# Tuning an antibody against a Bacillota HD domain protein

The target is an HD domain-containing protein from Bacillota, and the sequence here may be just one domain of it.

Target sequence: MNRVTQLQIELLKIIDAQDATIRRDETLDWERLHMASSARVAWLLALQRGVDPELAAAAAAVHDYGRIVTGKQPDHAEAGYLPVQEFLKNTGLFTAEEIAVIALAVKNHSSKTVVGTPVEEIVKDADVIDCYQYGLPFDRPEKKDRYEAWLRETTHAGAPA

The binder is an antibody Fv, with VH and VL each numbered sequentially along its own chain.

Starting design: VH: EVQLQQSGAELVRPGASVKLSCTASGFNITNYLIHWVKQRPEQGLEWIGRIVAHDGDAEYDPSFQGKATITADTSSNTAYLELSSLTSEDTAVYYCTRFDVNSAKYKEYWGQGTSVTVSS VL: DIQMTQSPASLSASVGETVTITCRASGNGVNNVAWYQQKQGKSPQLLVYNTDKLADGVPSRFSGSGSGTQYSLKINSLQPEDFGSYYCQHRFSSSDDTFGGGTKLEVK

Modelled complex:
Amino acid sequence: MNRVTQLQIELLKIIDAQDATIRRDETLDWERLHMASSARVAWLLALQRGVDPELAAAAAAVHDYGRIVTGKQPDHAEAGYLPVQEFLKNTGLFTAEEIAVIALAVKNHSSKTVVGTPVEEIVKDADVIDCYQYGLPFDRPEKKDRYEAWLRETTHAGAPA
Amino acid sequence: EVQLQQSGAELVRPGASVKLSCTASGFNITNYLIHWVKQRPEQGLEWIGRIVAHDGDAEYDPSFQGKATITADTSSNTAYLELSSLTSEDTAVYYCTRFDVNSAKYKEYWGQGTSVTVSS
Amino acid sequence: DIQMTQSPASLSASVGETVTITCRASGNGVNNVAWYQQKQGKSPQLLVYNTDKLADGVPSRFSGSGSGTQYSLKINSLQPEDFGSYYCQHRFSSSDDTFGGGTKLEVK
Repeated sequence: MNRVTQLQIELLKIIDAQDATIRRDETLDWERLHMASSARVAWLLALQRGVDPELAAAAAAVHDYGRIVTGKQPDHAEAGYLPVQEFLKNTGLFTAEEIAVIALAVKNHSSKTVVGTPVEEIVKDADVIDCYQYGLPFDRPEKKDRYEAWLRETTHAGAPA
Repeated sequence: EVQLQQSGAELVRPGASVKLSCTASGFNITNYLIHWVKQRPEQGLEWIGRIVAHDGDAEYDPSFQGKATITADTSSNTAYLELSSLTSEDTAVYYCTRFDVNSAKYKEYWGQGTSVTVSS
Repeated sequence: DIQMTQSPASLSASVGETVTITCRASGNGVNNVAWYQQKQGKSPQLLVYNTDKLADGVPSRFSGSGSGTQYSLKINSLQPEDFGSYYCQHRFSSSDDTFGGGTKLEVK
């Protein structure tokens, strides 16, 4: 069982401990679905782009940690920065360097117009791809831009980069 | 090109303090941890500690607690190692390093080292 | 804290021989061990990361292996440029990066 699967099992325990009745935003079932599938999308993107696939998938799995533990969408990226570090430390699965990269990706994942680290960019794209594939509409043009860029990258409708 | 440029050699008296610098080029230290390593003459490598430049959080090997202070100045893209109450045991070469875990093809970057000599 | 006990402290060998250097971790859970080569007067050079992955440009005669508490660096068919000092380092989760005591590999 790889580190990402072990992390996701530990994250499911965190999700299961949340009180659904006080959540303002998103169901706990959405949190389970989105963390599972976005991690798989991130793994595949990392393979295509020469980025560490375990690190990218782990970052995607926990990217909404702030909303998972608070039940609130506003500022959820920032809200995850410190608590996700403690969660990752407690798993014993990641080095300090890896935790720093993951936490930065969590903090910044909502800033879809900004270019960050390679892992961070994968998390932003995986988030957009996963949401759209579940049938959620693009509510901002930068999300559509990321999705369309990904389609061009994977279908080679134009030339590959 | 990613580089870590360290400050020049130091000759210092026992009991004094010294502050060594490690200036990054080709990357922003805010996004990385900077590590410091000590090597006494003809001896092995000793990990001193590391700093998360983003929030200034530093961690030390227990044997360097109280001896070493690691800081970062993100505006100058520079990490620092300060050594206090110097003794002959502090005579060593000091390295700064950065790891890059983002890439599938792992990379490390080491500074050239700074020699510190504590003369009696 | 995980401590790395490296052995042997020194080793004499001839060109063409195969040698093995070992590190023992004081506790379980170390899965990220690095190996370094250092020539006199130079910075350490990474040979192996993540226990068994070769760094860029490192000859295939080097290999890393191990799990749990036991880790090894193997050098097949020693070349003249392989003599020098070798260090293991664990990169366990959280806060500790600790080096082994080193192995000086000398020509016989």

The site centers on the target helix carrying Ala96, Glu97, Ala100, Val101 and Leu104, flanked by loops at Gly50–Asp52 and Thr117–Val119. All structures and binding outcomes here are computed, and none is measured in the lab.

## VH N31H and VL F92S

VH Asn31, in CDR-H1, only brushes the target's Leu104, and VL Phe92, in CDR-L3, grazes its Thr95. Against the target, this mutant is predicted to perform far better than the starting design, and it becomes the running best.

His31 rests against the target's Thr117, while Ser92 makes a backbone-to-backbone hydrogen bond with its Ala96. Shedding a bulky ring may let CDR-L3 settle closer, but either mutation could be responsible.

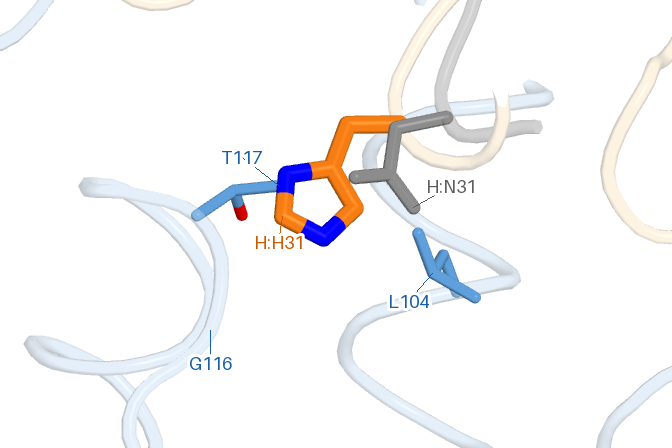
VH N31H beside the target's Leu104, Gly116 and Thr117, with the old side chain gray, the new one orange and target residues blue. These views use one predicted model apiece and draw its polar contacts as dashes; some don't hold up in repeat predictions, and the text doesn't count them.

## VH N102E

In CDR-H3, Asn102 pairs backbones with the target's Asp52, lies against Pro118 and Val119, and hydrogen-bonds to the Val119 backbone. Variant N102E shows a gain in predicted affinity and is carried forward.

Glu102 keeps all of that, adds a hydrogen bond to the target's Thr117 and takes over a contact with target Val101 from VH Val101. The longer side chain probably helps by offering more carbon for packing and a polar tip that reaches the threonine.

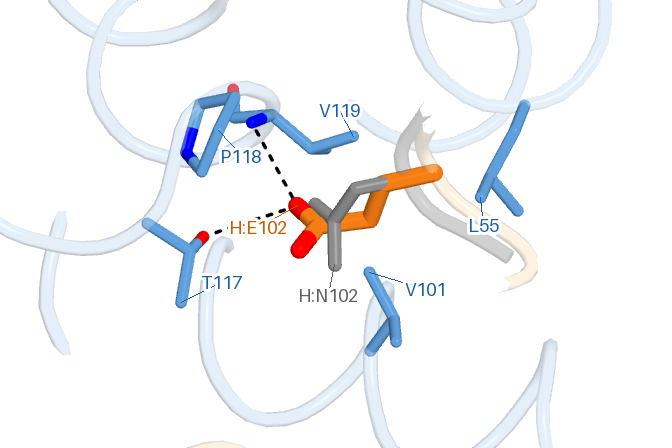
VH N102E with the target's Leu55, Val101, Thr117, Pro118 and Val119.

## VH Y32S/F99V and VL S94G

VH Tyr32 skims the target's Thr117 and Pro118, VH Phe99 in CDR-H3 leans on Glu97, and VL Ser94 grazes Ala96. We'd expect this mutant's binding to be weaker than the running best's, so it is set aside.

Val99 and Gly94 keep their predecessors' contacts, but Ser32 has no lasting partner and VH Glu102 loses the target's Pro118. Despite new VL contacts with target Phe94 and Thr95, removing the tyrosine ring may leave the Pro118 side poorly supported.

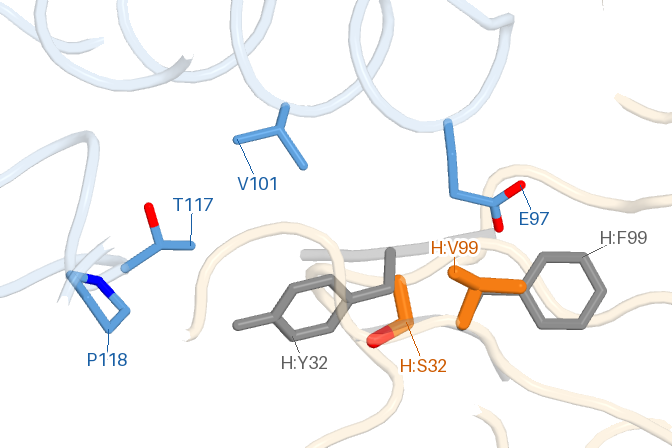
VH F99V and Y32S with the target's Glu97, Val101, Thr117 and Pro118.

## VH F99Y/E102L and VL S92T

VH Phe99 meets the target's Glu97, VH Glu102 hydrogen-bonds to the Thr117–Val119 loop, and VL Ser92 pairs with the Ala96 backbone. Together these mutations yield a binder predicted to grip far less firmly than the running best, and they are dropped.

Tyr99 and Thr92 preserve the old contacts. Leu102 keeps the backbone link to target Asp52 but loses both loop hydrogen bonds and the Pro118 contact. That is a plausible cost, though the other two mutations may contribute.

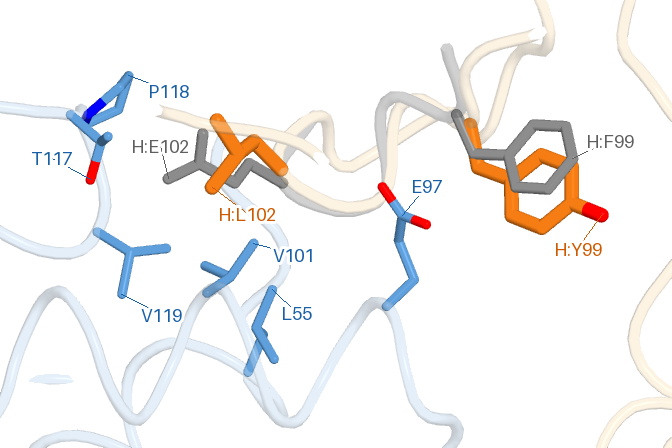
VH E102L and F99Y with the target's Leu55, Glu97, Val101, Thr117, Pro118 and Val119.

## VH F99V and VL R91K/S95G

VH Phe99 touches the target's Glu97, VL Arg91 lies against Thr95, and VL Ser95 brushes Ala96. This form is predicted to perform on a par with the running best, which stays.

All three replacements keep those contacts, although VH Leu33 slips off target Ala100. Position 99 apparently can do without a ring, which points toward Y32S or S94G as the earlier problem.

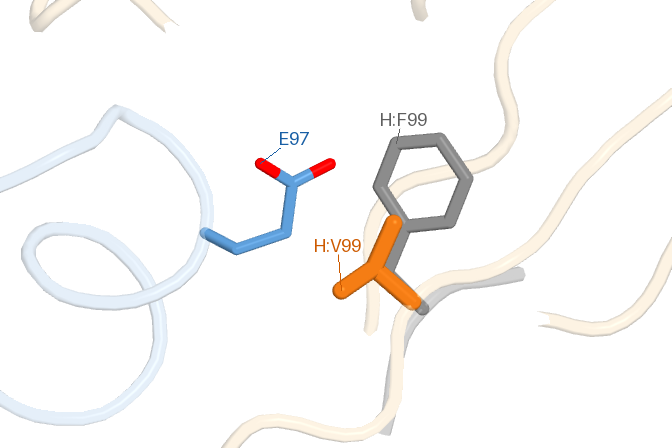
VH F99V beside the target's Glu97.

## VL N32H

Asn32, in CDR-L1, makes only glancing contact with the target's Thr95. Variant N32H shows essentially no change in predicted affinity and is not kept.

Histidine is just as peripheral. A backbone hydrogen bond appears between VL Ser93 and target Phe94, without evident benefit.

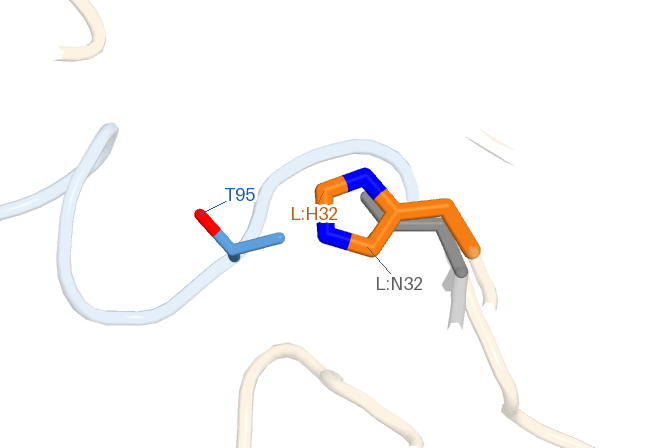
VL N32H beside the target's Thr95.

## VH H31D/V52F and VL R91K

VH His31 sits against the target's Leu104, Gly116 and Thr117. VH Val52, in CDR-H2, hardly reaches Tyr81, and VL Arg91 contacts Thr95. We'd expect this mutant to bind more strongly than the running best, and all three mutations carry forward.

Phe52 now covers the target's Ala100, and VH Tyr32 gains target Val101. Asp31 retains Leu104 and Thr117, while Lys91 eases away from Thr95. A ring filling the space above a small alanine is an appealing explanation, but no mutant tests it alone.

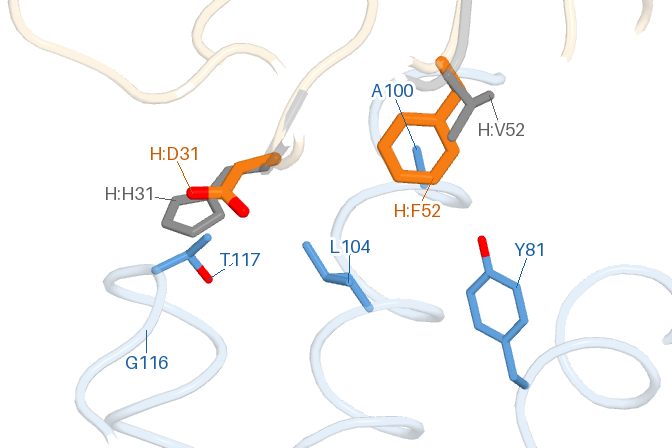
VH H31D and V52F with the target's Tyr81, Ala100, Leu104, Gly116 and Thr117.

## VH F99I and VL S94T

VH Phe99 rests on the target's Glu97, and VL Ser94 skims Ala96. The pair yields a binder predicted to grip about as firmly as the running best, so neither mutation is adopted.

Ile99 holds the Glu97 contact, Thr94 reaches target Lys89, and VH Arg50 settles against Ala96. Again, a nonpolar substitute seems adequate at 99.

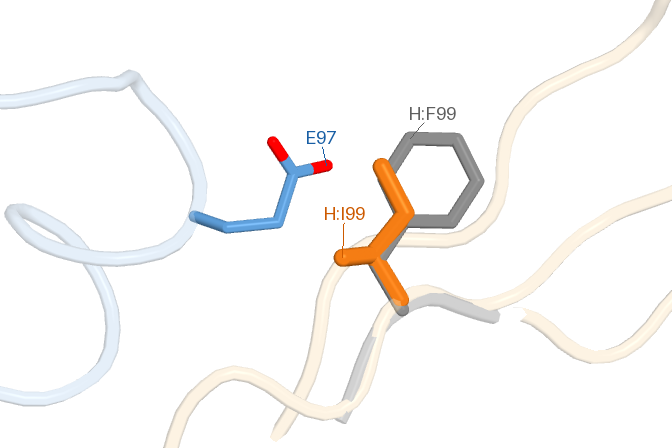
VH F99I beside the target's Glu97.

## VH L33F/S103T

Leu33, in CDR-H1, nestles against the target's Ala96, Glu97 and Ala100, while Ser103, in CDR-H3, grazes Gly50 and Asp52. This form is predicted to perform far worse than the running best and is discarded.

Phe33 touches the same residues, Thr103 remains marginal, and VH His54 gains a hydrogen bond to target Tyr81. The contacts don't explain the drop, though a rigid ring may fit poorly so close to the helix.

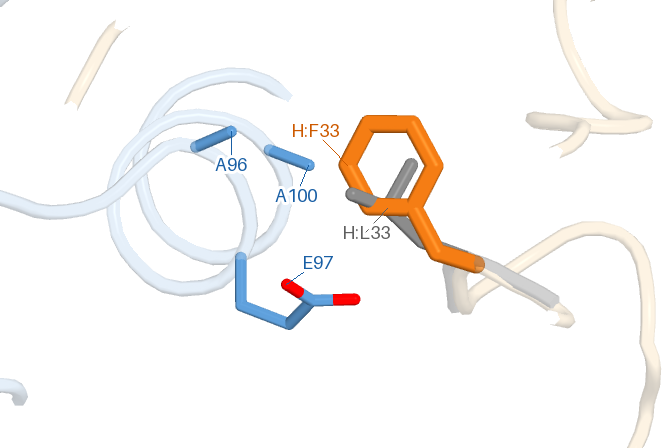
VH L33F with the target's Ala96, Glu97 and Ala100.

## VH L33E and VL S92P

VH Leu33 covers the target's Ala96, Glu97 and Ala100, and VL Ser92 bonds to the Ala96 backbone. This variant shows a large loss in predicted affinity, leaving the running best in place.

Pro92 keeps the backbone bond, but Glu33 loses Ala96 and brings a negative charge close to the target's Glu97. Repulsion is a likely cause, although proline could also strain CDR-L3.

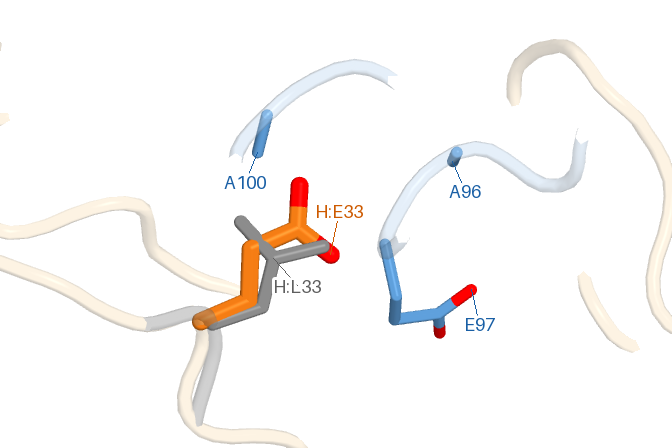
VH L33E with the target's Ala96, Glu97 and Ala100.

## VL S94T

Ser94, which lightly touches the target's Ala96, now changes alone. We'd expect binding on par with the running best's, and serine stays.

Threonine again reaches target Lys89, a contact that seems to add little. This also suggests that S94T was not masking an effect of VH F99I.

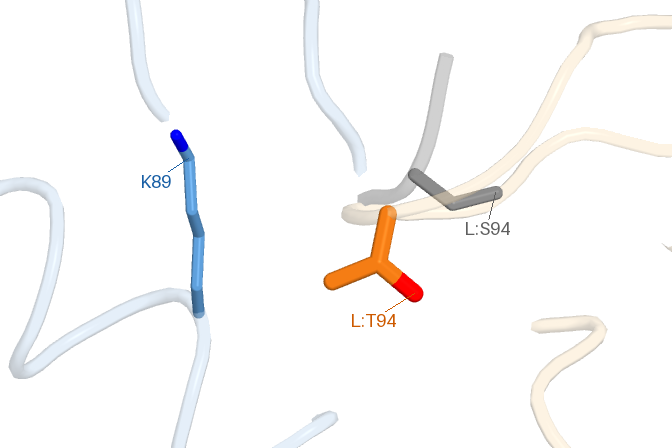
VL S94T beside the target's Lys89.

## VH H54M

His54, in CDR-H2, lies against the target's Tyr81, Leu104 and Lys107 and hydrogen-bonds to the lysine. H54M yields a binder predicted to grip less firmly than the running best, so it is rejected.

Methionine loses the hydrogen bond and only skims those residues. Histidine probably suits this spot because it combines a flat packing face with a nitrogen that accepts a hydrogen bond.

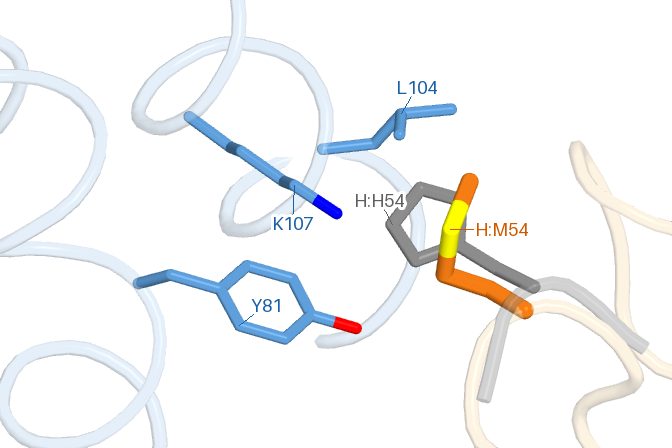
VH H54M with the target's Tyr81, Leu104 and Lys107.

## VH F99H and VL S94N

VH Phe99 contacts the target's Glu97, and VL Ser94 brushes Ala96. This form is predicted to perform far worse than the running best and goes no further.

Its placement on the target is too uncertain to read contacts from. Since position 94 tolerates threonine, suspicion leans toward the polar ring at 99, but asparagine is not cleared.

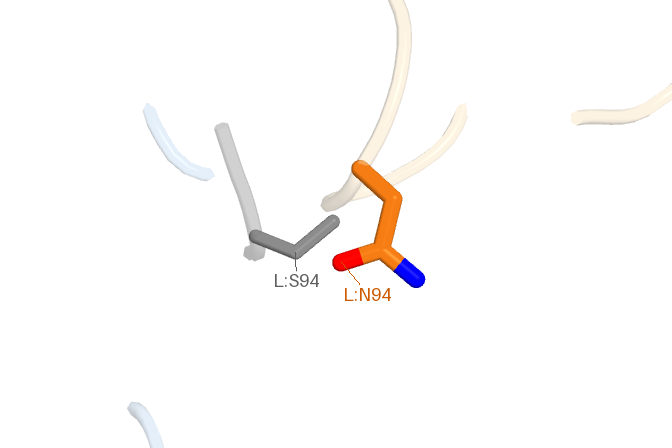
VL S94N, with no target residue near enough to draw.

## VH E102F and VL S92T

VH Glu102 hydrogen-bonds to the target's Thr117 and Val119, and VL Ser92 to the Ala96 backbone. This variant shows a loss in predicted affinity and is not retained.

Thr92 keeps its bond. Phe102 spreads over the target's Val101 and Thr117–Val119 loop but forfeits both hydrogen bonds to that loop, while VH Tyr32 and VH Val101 lose contacts with the helix. As with leucine, packing seems a poor substitute for polar bonds, though both mutants also carry S92T.

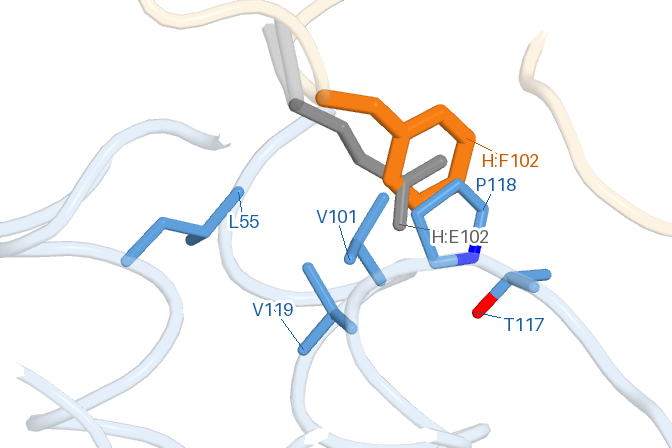
VH E102F with the target's Leu55, Val101, Thr117, Pro118 and Val119.

## VH R50V/F99N

Arg50, in CDR-H2, just reaches the target's Ala96, and Phe99 sits against Glu97. We'd expect far weaker binding than the running best's, and the mutant is dropped.

No reliable bound arrangement emerges. Another polar residue at 99 fits the emerging pattern, but losing Arg50 could matter too.

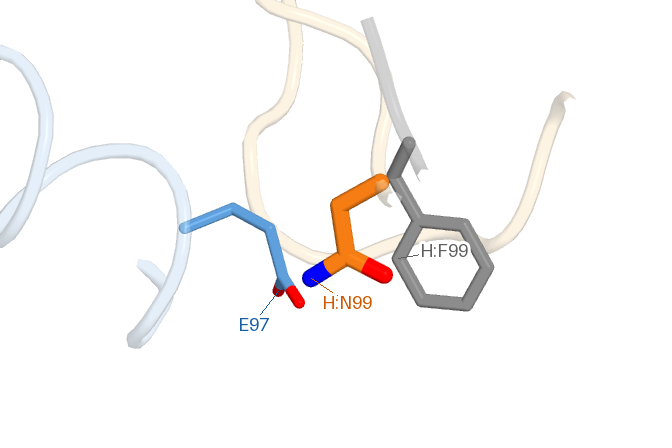
VH F99N beside the target's Glu97, with the mutant overlaid on the earlier design's pose.

## The final design

The best design overall carries VH N31D/V52F/N102E and VL R91K/F92S. It is predicted to bind far better than the start, with a confidently modelled interface.

Final design: VH: EVQLQQSGAELVRPGASVKLSCTASGFNITDYLIHWVKQRPEQGLEWIGRIFAHDGDAEYDPSFQGKATITADTSSNTAYLELSSLTSEDTAVYYCTRFDVESAKYKEYWGQGTSVTVSS VL: DIQMTQSPASLSASVGETVTITCRASGNGVNNVAWYQQKQGKSPQLLVYNTDKLADGVPSRFSGSGSGTQYSLKINSLQPEDFGSYYCQHKSSSSDDTFGGGTKLEVK

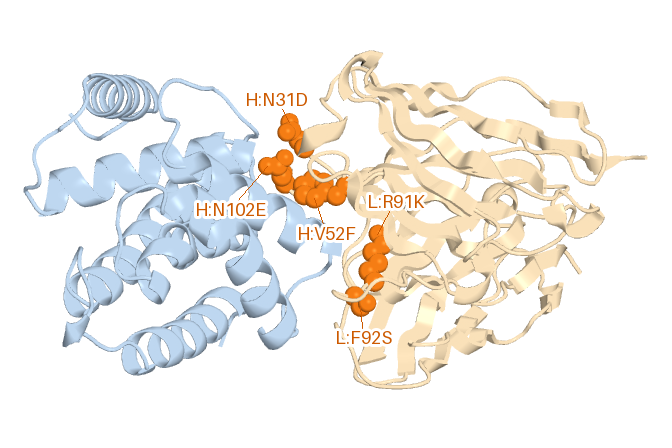
The whole final complex, with the target pale blue, the binder pale orange and side chains that differ from the start as orange spheres.

## What this target wants

The predictions favor nonpolar side chains along the target's central helix: leucine at VH 33, phenylalanine at VH 52 over Ala100, and phenylalanine, isoleucine or valine at VH 99. VH His35 supplies a hydrogen bond to target Glu97 and VH Val101 packs beside it, though neither is varied here.

Around that core, the clearest preferences are polar, since single mutations support Glu102 and His54 in VH. They hydrogen-bond to the target's Thr117–Val119 loop and Lys107, respectively. Backbone bonds from VH 102 and 104 to target Asp52 and Gly50, and from a small VL Ser92 to Ala96, complete the hold. VL 32 and 94 tolerate the modest swaps tested alone.

The predictions argue against trading the polar anchors for purely nonpolar side chains. With less certainty, because the mutations came in groups, they also disfavor a ring or an acid at VH 33, polar groups at VH 99, and shrinking VH Tyr32.